# Substitutions in a helical minibinder against a Bacillota ABC transporter protein

The target was an ABC transporter ATP-binding protein from Bacillota, and the sequence used may represent just one domain. The binding site spanned its amino-terminal tip, the helix that follows, and neighbouring strands and loops.

Target sequence: MLSKAQVVKTRKAIERLYTHTCTVVIKQKVKKADHSTSFTETKLFENQPCRLSFSNVSVVNEISHASLKEQEVKLFISPEINIEEGSKIIVNHDGIESLFSKSGIPAVYPTHQEIKLDVFKDWA

Starting binder, 65 residues: MSEEEEEEIILKKIIELIEIVIERIKQLPQIPEDEKKKQMEELRSLLRFVINVMEEMEERRRKRQ

Here is the predicted structure of the unmutated complex.
């Protein structure tokens, strides 16, 4: 287990490698004065330092013994950034903008969090 | 100092930290199993982060050639 001082140093080191940014957006219901319902997009976090990661995961098909490759997309970000389920996550990485949604429960550690991402298709 | 030199220094610090935790686990075999599992999960996550940075540095080097 890292000491408190080691956690601080590790967080600082990782944060210097967060060369991407992300904006976290939620969809909210808003009641209008005429009592109709509308929806708005609200930015909960804007331009937060992060790192987008793409990795290939080999999956072995036991019947055929063939390897299949899958691409896994993950976000590394400060553990204090609480991303709600159903959020749209807009990542700017090296001049490219990509839209994702959170997939599953984040792995949260004292030094960082690691979040699996899916391509954003629609609001849930 | 260049961006690449800075990244290399930072990666070395993270790797050193990973080595310290691994050595501590080896020296204290009576650590509760759930605590050992949590430490291993954190180390795996740090390693995935390190690998990602290293792969991007390698890609930048190839593009310069």
């Amino acid at each position: 287990m890292l000491s408190k001082a080691q956690v601080v140093k590790t967080r600082k080191a990782i944060e210097r490698l967060y060369t991407h940014t992300c904006t976290v957006v939620i969809k909210q219901k808003v009641k209008k004065a005429d009592h109709s319902t509308s929806f708005t997009e609200t930015k909960l976090f804007e331009n937060q330092p992060c790192r987008l990661s793409f990795s290939n995961v080999s999956v072995v098909n036991e019947i055929s013994h063939a390897s299949l490759k899958e691409q896994e997309v993950k976000l590394f970000i400060s553990p204090e950034i609480n991303i709600e389920e159903g959020s749209k996550i807009i990542v700017n990485h090296d001049g490219i903008e990509s839209l994702f949604s959170k997939s599953g429960i984040p792995a949260v550690y004292p030094t960082h969090q690691e979040i699996k991402l899916d391509v954003f298709k629609d609001w849930a | 100092m260049s961006e690449e030199e800075e990244e290399e220094i930072i990666l070395k610090k993270i790797i050193e930290l990973i080595e310290i935790v691994i050595e501590r686990i080896k020296q204290l075999p009576q650590i509760p199993e759930d605590e050992k599992k949590k430490q291993m999960e954190e180390l795996r996550s740090l390693l995935r982060f390190v690998i990602n940075v290293m792969e991007e540095m390698e890609e930048r080097r190839r593009k310069r050639q």

The binder's first helix lay along the target's helix, near target Ala13, Arg16 and Leu17. Its second helix crossed the strands, from target Tyr109 to Arg51. All structures and effects on binding described here were predicted by computation, and none was measured.

## 1. Glutamate 7 to leucine

Changing glutamate 7 to leucine, in the binder's first helix, made the modelled interaction much weaker, and the starting design remained the current lead. The glutamate had rested against target Leu17, whereas the leucine met target Arg16. Binder Ile10 left target Ala13 and binder Asn52 lost its packing against target Ser53, although binder Arg60 gained a salt bridge to target Asp94. Such scattered changes suggest that the binder settled differently, but they do not fully explain so large a loss.

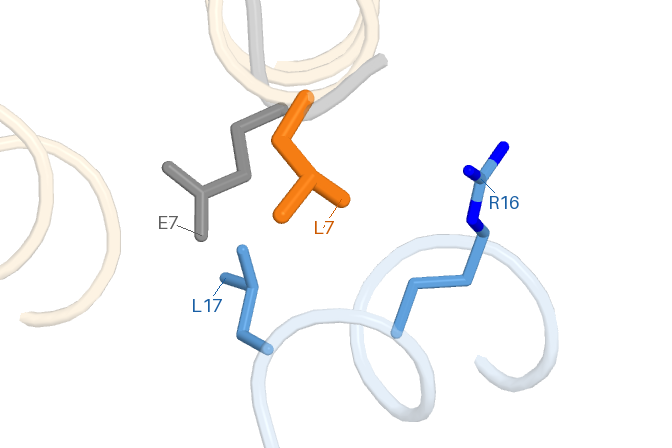
Glutamate 7 to leucine near target Arg16 and Leu17, with the old side chain in gray, the new one in orange and target residues in blue. The close-ups each come from a single predicted structure, whose polar contacts are dashed; only those that persist from model to model count as bonds in the text.

## 2. Glutamate 42 to tyrosine

Replacing glutamate 42 with tyrosine, in the second helix, strengthened the modelled interaction. The glutamate had touched target Tyr109 and hydrogen-bonded to Thr111. The tyrosine kept both contacts and also reached target Leu2, Pro110 and His112. Its ring probably covered this partly nonpolar surface better than a carboxylate could, while still offering a polar group. Although binder Gln39 lost its hydrogen bond to the backbone of target Met1, this design became the current lead.

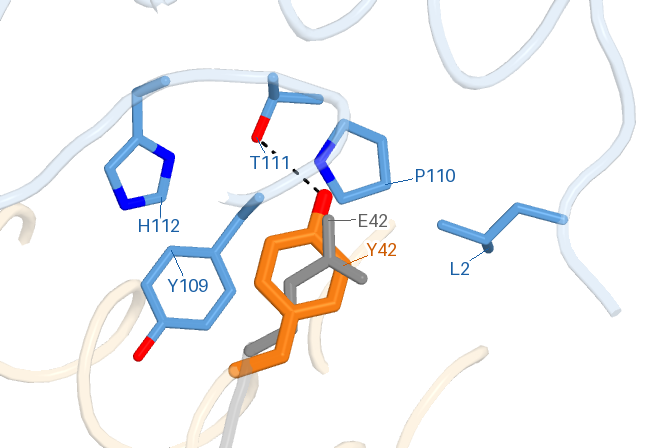
Glutamate 42 to tyrosine among target Leu2, Tyr109, Pro110, Thr111 and His112.

## 3. Isoleucine 14 to methionine and glutamate 41 to valine

Isoleucine 14 to methionine and glutamate 41 to valine, made together, were expected to hurt binding and were dropped. In the first helix, the methionine kept the isoleucine's contact with target Ile14 and added Ala13. In the second, the valine lay against target Tyr109, which the glutamate had only grazed. However, binder Glu6 lost its salt bridge to target Arg16, and binder Ile10 left target Ala13 and Arg16. The local gains may have come at the cost of displacing the first helix, though neither substitution could be blamed alone.

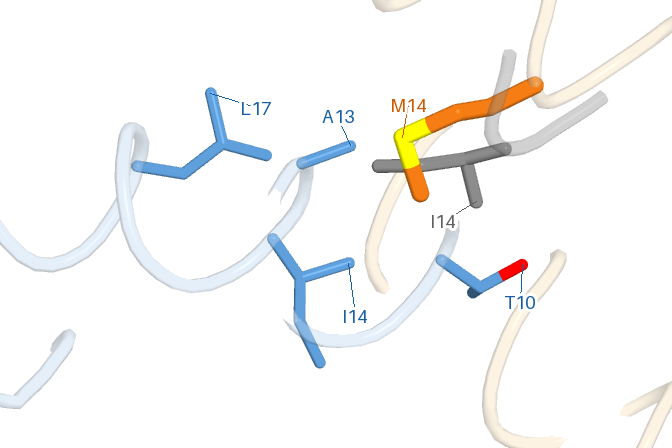
Isoleucine 14 to methionine beside target Thr10, Ala13, Ile14 and Leu17.

## 4. Lysine 13 to leucine

Changing lysine 13 to leucine left the modelled interaction about the same, so the current lead stood. This first-helix lysine had touched target Ala13 and held its positive charge close to target Arg16. Leucine removed that potential repulsion but only brushed target Lys9 and Ala13, so any electrostatic relief may have been offset by poorer packing.

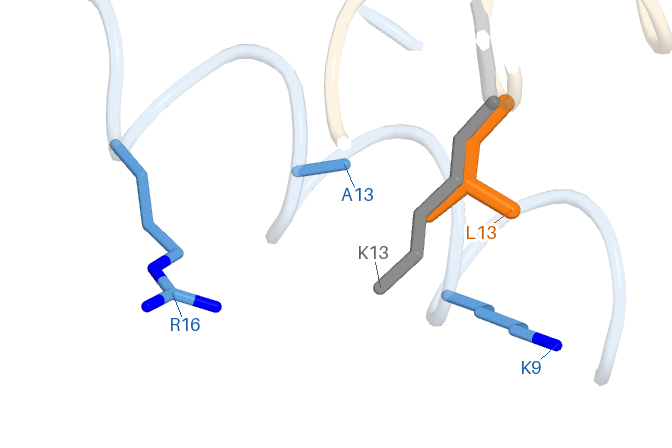
Lysine 13 to leucine near target Lys9, Ala13 and Arg16.

## 5. Lysine 13 to aspartate

Lysine 13 to aspartate was also expected to make little difference, and it was not kept. The aspartate gave up the contact with target Ala13 and formed a salt bridge with target Lys9. A negative charge looks better suited to this basic stretch of the target's helix, but exposed ion pairs compete with water and often contribute little.

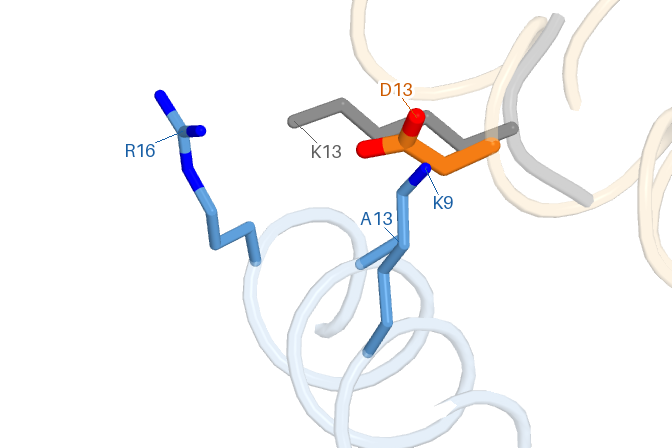
Lysine 13 to aspartate near target Lys9, Ala13 and Arg16.

## 6. Arginine 24 to glutamine

With arginine 24 changed to glutamine, the modelled interaction held steady and the current lead stayed in place. The arginine, farther along the first helix, had leaned on target Met1. Glutamine did likewise and added a hydrogen bond to that residue's backbone. Neither the positive charge nor the new bond seemed to matter much at the target's chain end.

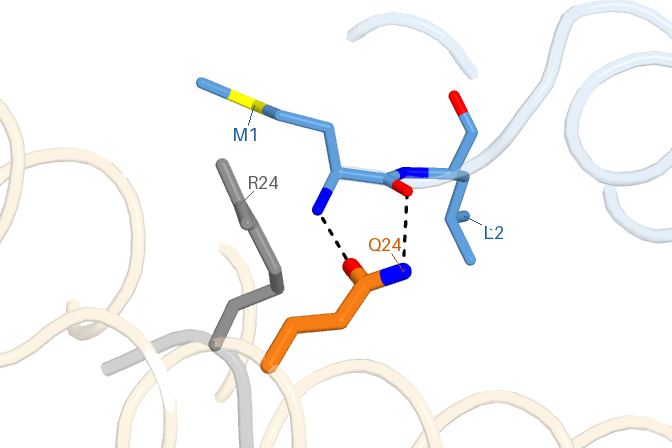
Arginine 24 to glutamine beside target Met1 and Leu2.

## 7. Leucine 46 to threonine

Changing leucine 46 to threonine had no clear effect on predicted binding and was set aside. The leucine had reached from the second helix to target His112, while the shorter, more polar threonine only skimmed His112 and target Ile14. Nearby, binder Tyr42 traded contact with target Leu2 for packing against Thr111. The interface apparently could adjust to a smaller side chain here.

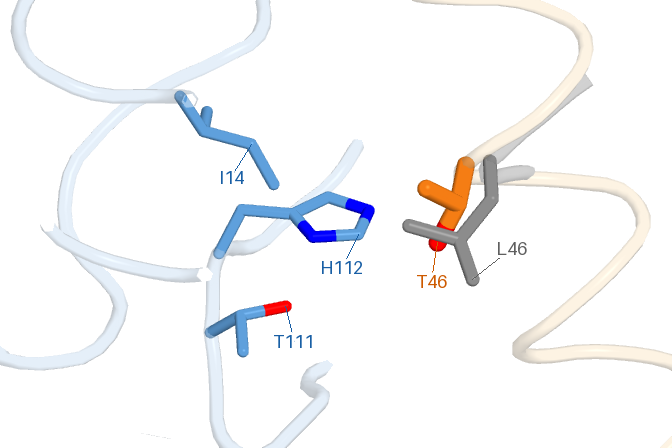
Leucine 46 to threonine near target Ile14, Thr111 and His112.

## 8. Valine 53 to histidine

The modelled interaction got weaker when valine 53 was changed to histidine, and the valine was retained. From the second helix, it had nestled against target Leu17 and Arg51. Histidine still touched Leu17 but met Arg51 through a hydrogen bond, and binder Glu56 gained another to target Thr19. A compact nonpolar group probably suited this spot better than a larger polar ring, which is costlier to remove from water.

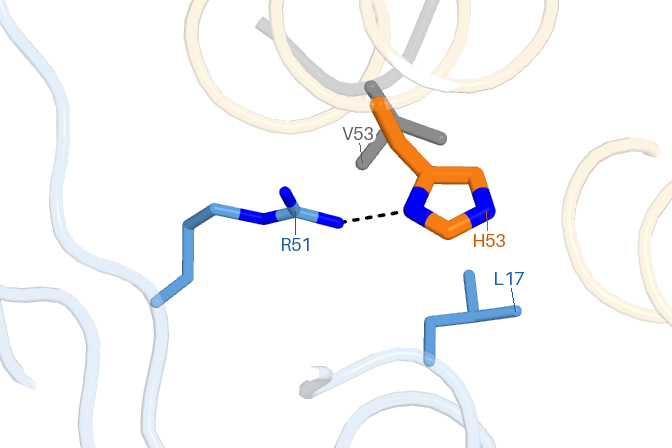
Valine 53 to histidine beside target Leu17 and Arg51.

## 9. Glutamate 56 to serine

Glutamate 56 to serine was expected neither to help nor to hurt, and it was not adopted. The glutamate, late in the second helix, had formed a salt bridge with target Arg51, which the small, uncharged serine scarcely reached. That ion pair therefore seemed dispensable.

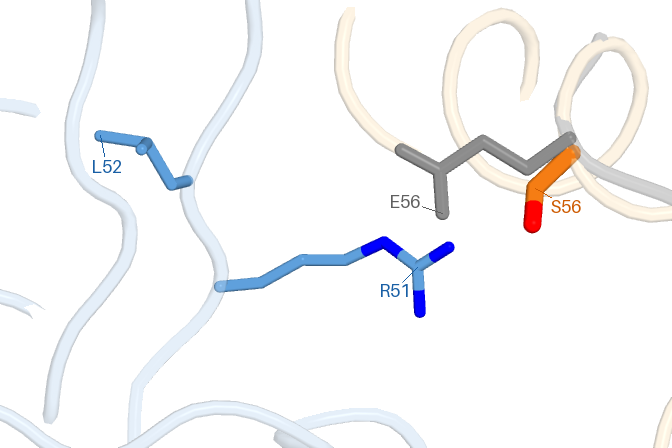
Glutamate 56 to serine near target Arg51 and Leu52.

## 10. Isoleucine 14 to tyrosine and arginine 48 to serine

Combining isoleucine 14 to tyrosine with arginine 48 to serine made the modelled interaction far weaker, and both were discarded. The tyrosine left target Ile14 to lie against and hydrogen-bond with target Thr10. In the second helix, the serine lost the arginine's salt bridge to target Glu114, along with its proximity to the like-charged Lys74.

As in step 3, binder Glu6 lost its salt bridge and binder Ile10 left target Ala13 and Arg16. This recurrence suggests that a larger residue at binder position 14 shifted the first helix, but the missing Glu114 bridge could also have contributed.

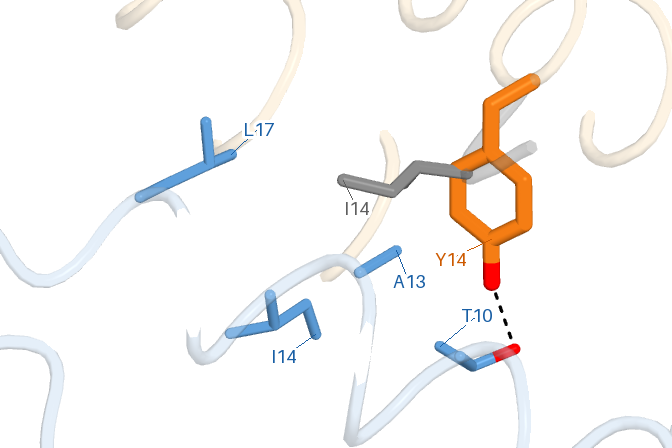
Isoleucine 14 to tyrosine beside target Thr10, Ala13, Ile14 and Leu17.

## 11. Leucine 43 to valine

Changing leucine 43 to valine was expected to help binding, and this design became the current lead. Neither side chain at this second-helix position made lasting contact with the target. Elsewhere, binder Val21 gained contact with target Leu2, and binder Ile31 with target Met1. The smaller residue may have let the binder settle closer to the target's amino terminus, although the contacts did not establish a mechanism.

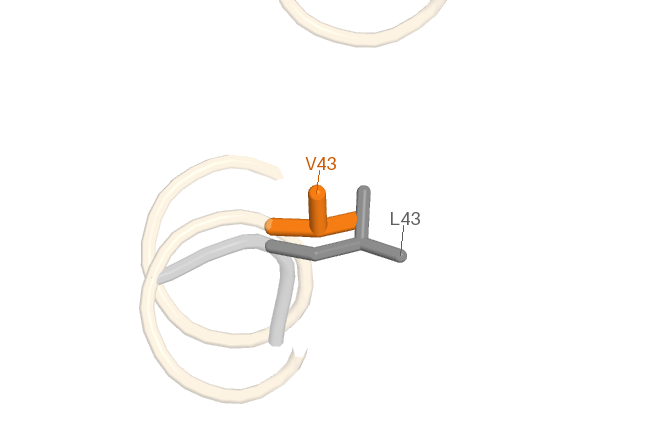
Leucine 43 to valine, with no target residue close enough to be drawn.

## 12. Arginine 60 to lysine

Arginine 60 to lysine left predicted binding essentially unchanged and was not carried forward. Near the end of the second helix, neither residue engaged the target consistently. Binder Ile14 gained contact with target Ala13 and binder Leu17 left target Leu2, with no evident net effect.

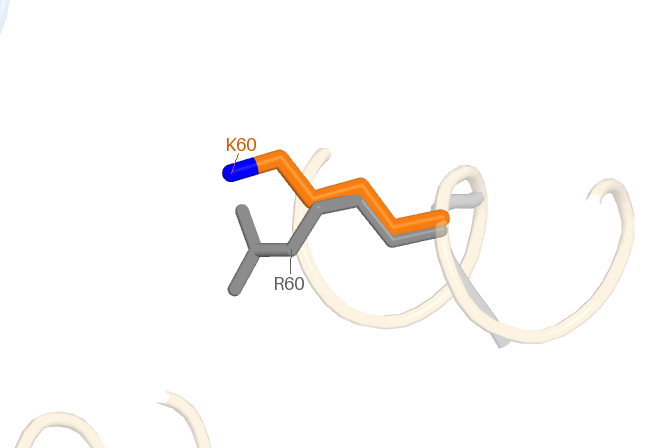
Arginine 60 to lysine, with no target residue near enough to appear.

## 13. Glutamate 16 to threonine

Replacing glutamate 16 with threonine made little difference to the modelled interaction, so the glutamate stayed. Neither residue held a contact with the target from this part of the first helix. In this pose, removing the charge had no obvious interaction to disturb.

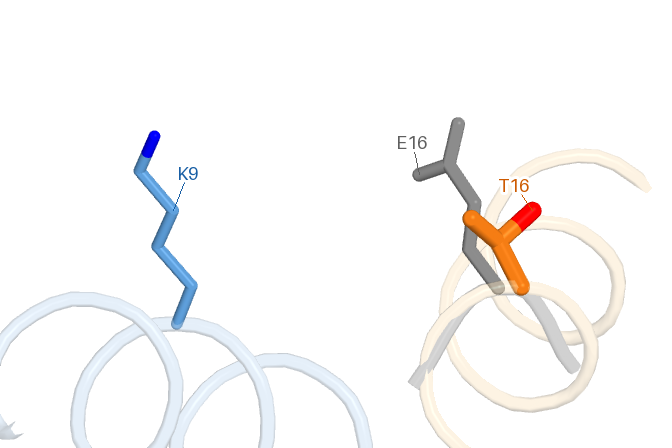
Glutamate 16 to threonine, shown with target Lys9.

## 14. Lysine 13 to aspartate and arginine 24 to leucine

Together, lysine 13 to aspartate and arginine 24 to leucine made the modelled interaction stronger, and both entered the current lead. The lysine had by now lost regular contact with the target. The aspartate lay against target Ala13, Arg16 and Leu17 and formed a salt bridge with Arg16. At position 24, leucine exchanged the arginine's packing and backbone hydrogen bond with target Met1 for a nonpolar contact with target Leu2.

The first helix appeared to shift. Binder Glu7 and Ile10 shed contacts, while binder Leu17 reached target Ala13 and binder Glu16 touched target Lys9 and paired with Arg16. Aspartate alone had been neutral on an earlier lead in step 5, and this leucine was never tested alone, so the credit belonged to the pair.

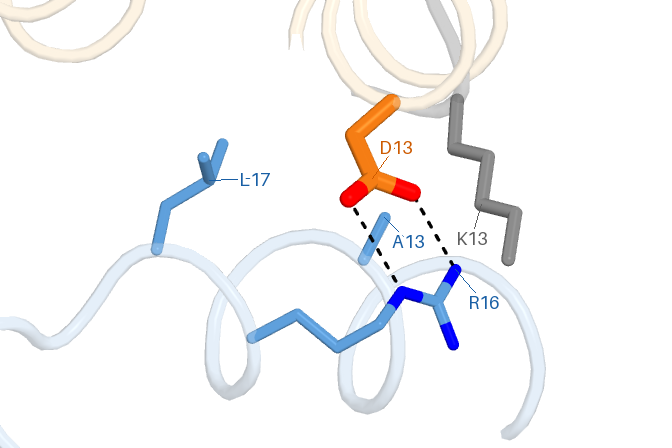
Lysine 13 to aspartate beside target Ala13, Arg16 and Leu17, with the old binder superimposed on the new pose.

## 15. Aspartate 13 to asparagine and phenylalanine 49 to valine

Aspartate 13 to asparagine with phenylalanine 49 to valine left the modelled interaction much as it was, and neither was kept. Asparagine preserved the aspartate's packing, but the salt bridges from binder positions 13 and 16 to target Arg16 disappeared. In the second helix, phenylalanine had touched target Ile14, Leu17, Tyr18, Arg51 and Phe76, whereas valine reached only Ile14 and Phe76. The contacts did not explain why these losses cost so little.

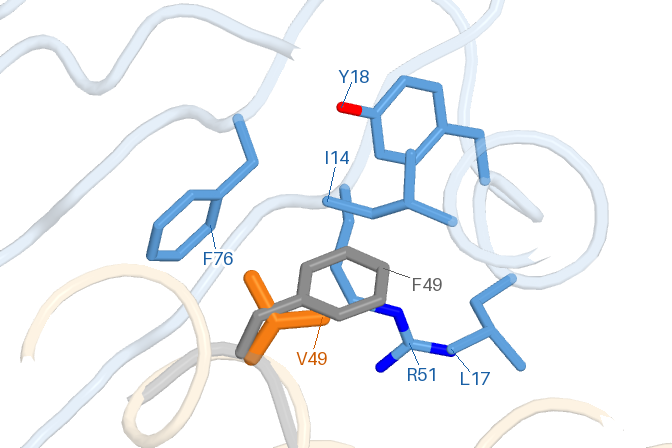
Phenylalanine 49 to valine among target Ile14, Leu17, Tyr18, Arg51 and Phe76.

## 16. Glutamate 23 to leucine

No appreciable change in binding was predicted for glutamate 23 to leucine, and the current lead stood. Both side chains merely grazed target Leu2 and Gln6 from the first helix. The position probably lay too far toward the rim for added hydrophobicity to pay off.

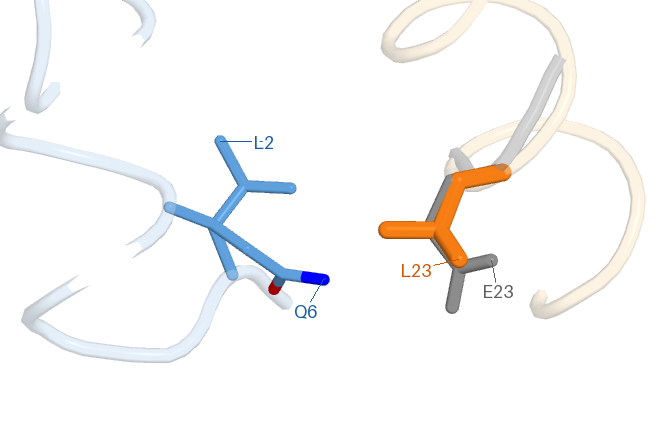
Glutamate 23 to leucine near target Leu2 and Gln6.

## 17. Aspartate 13 to tryptophan

Changing aspartate 13 to tryptophan kept the modelled interaction roughly level, and the aspartate was retained. The large ring touched the same target residues, Ala13, Arg16 and Leu17, while the salt bridges from binder positions 13 and 16 were again lost. Together with the asparagine result, this suggested that position 13 tolerated varied sizes and did not need a charge.

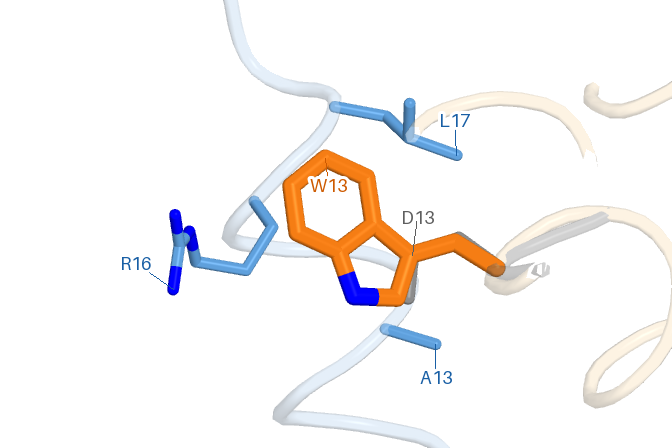
Aspartate 13 to tryptophan against target Ala13, Arg16 and Leu17.

## 18. Glutamate 56 to lysine

Glutamate 56 to lysine had little effect on predicted binding and was not taken up. The glutamate had paired with target Arg51 but also sat near the like-charged target Asp94. Lysine made only glancing contact with Arg51. Attraction and repulsion may have roughly cancelled for the glutamate, which would also fit the neutral result with serine.

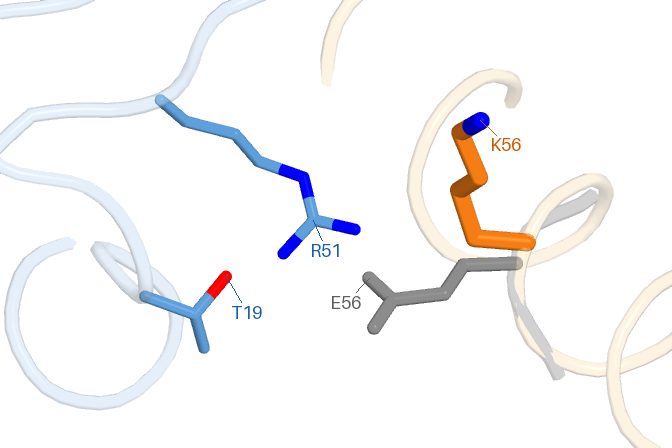
Glutamate 56 to lysine near target Thr19 and Arg51.

## 19. Arginine 48 to lysine

The modelled interaction stayed about the same with arginine 48 changed to lysine, so the arginine remained. Both formed a salt bridge with target Glu114 while lying close to target Lys74. Either long, basic side chain seemed able to do this job.

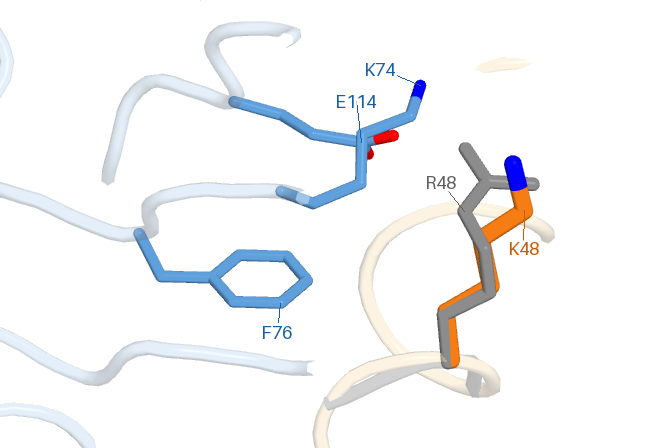
Arginine 48 to lysine beside target Lys74, Phe76 and Glu114.

## The final design and what the target wants

The best design was the lead from step 14, carrying Asp13, Leu24, Tyr42 and Val43. Its modelled interaction was far stronger than that of the starting design, and its interface was predicted with confidence.

Final binder: MSEEEEEEIILKDIIELIEIVIELIKQLPQIPEDEKKKQMEYVRSLLRFVINVMEEMEERRRKRQ

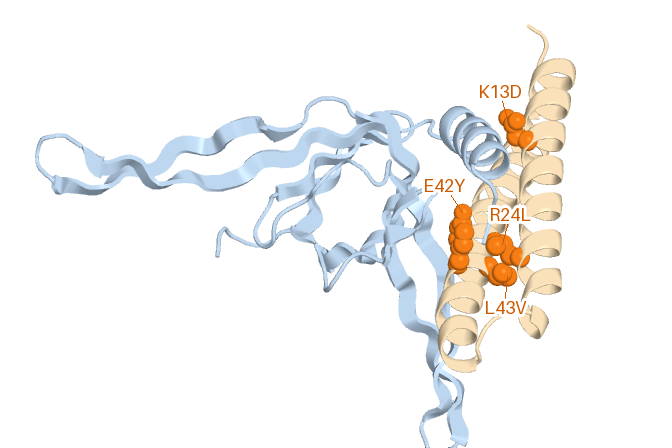
The whole final complex, with the target in pale blue, the binder in pale orange and side chains that differ from the start as orange spheres.

On the binder's second helix, the predictions favored tyrosine at position 42, covering target Leu2, Tyr109, Pro110 and His112 while hydrogen-bonding to Thr111. They also favored valine over leucine at 43, apparently indirectly, and compact, nonpolar valine over histidine at 53. Binder Phe49 contacted the largely hydrophobic patch around target Ile14 and Phe76, although valine was tolerated in a paired substitution. Binder Ser45 hydrogen-bonded to target His112 and Glu114, and binder Asn52 to target Arg51 and Ser53, but neither was varied. Arginine or lysine at 48 served to pair with target Glu114.

On the first helix, the predictions favored Asp13 and Leu24 together, facing target Arg16 and Leu2 respectively. Binder Ile10, Leu17 and Ile20 supplied nonpolar contacts along the target's helix. The salt bridges from binder positions 13, 16 and 56 appeared dispensable.

The substitutions to avoid, by these predictions, were leucine at binder position 7, histidine at 53, methionine at 14 with valine at 41, and tyrosine at 14 with serine at 48. Overall, the models favored well-fitted nonpolar and aromatic surface, and an extra salt bridge or hydrogen bond was no guarantee of improvement.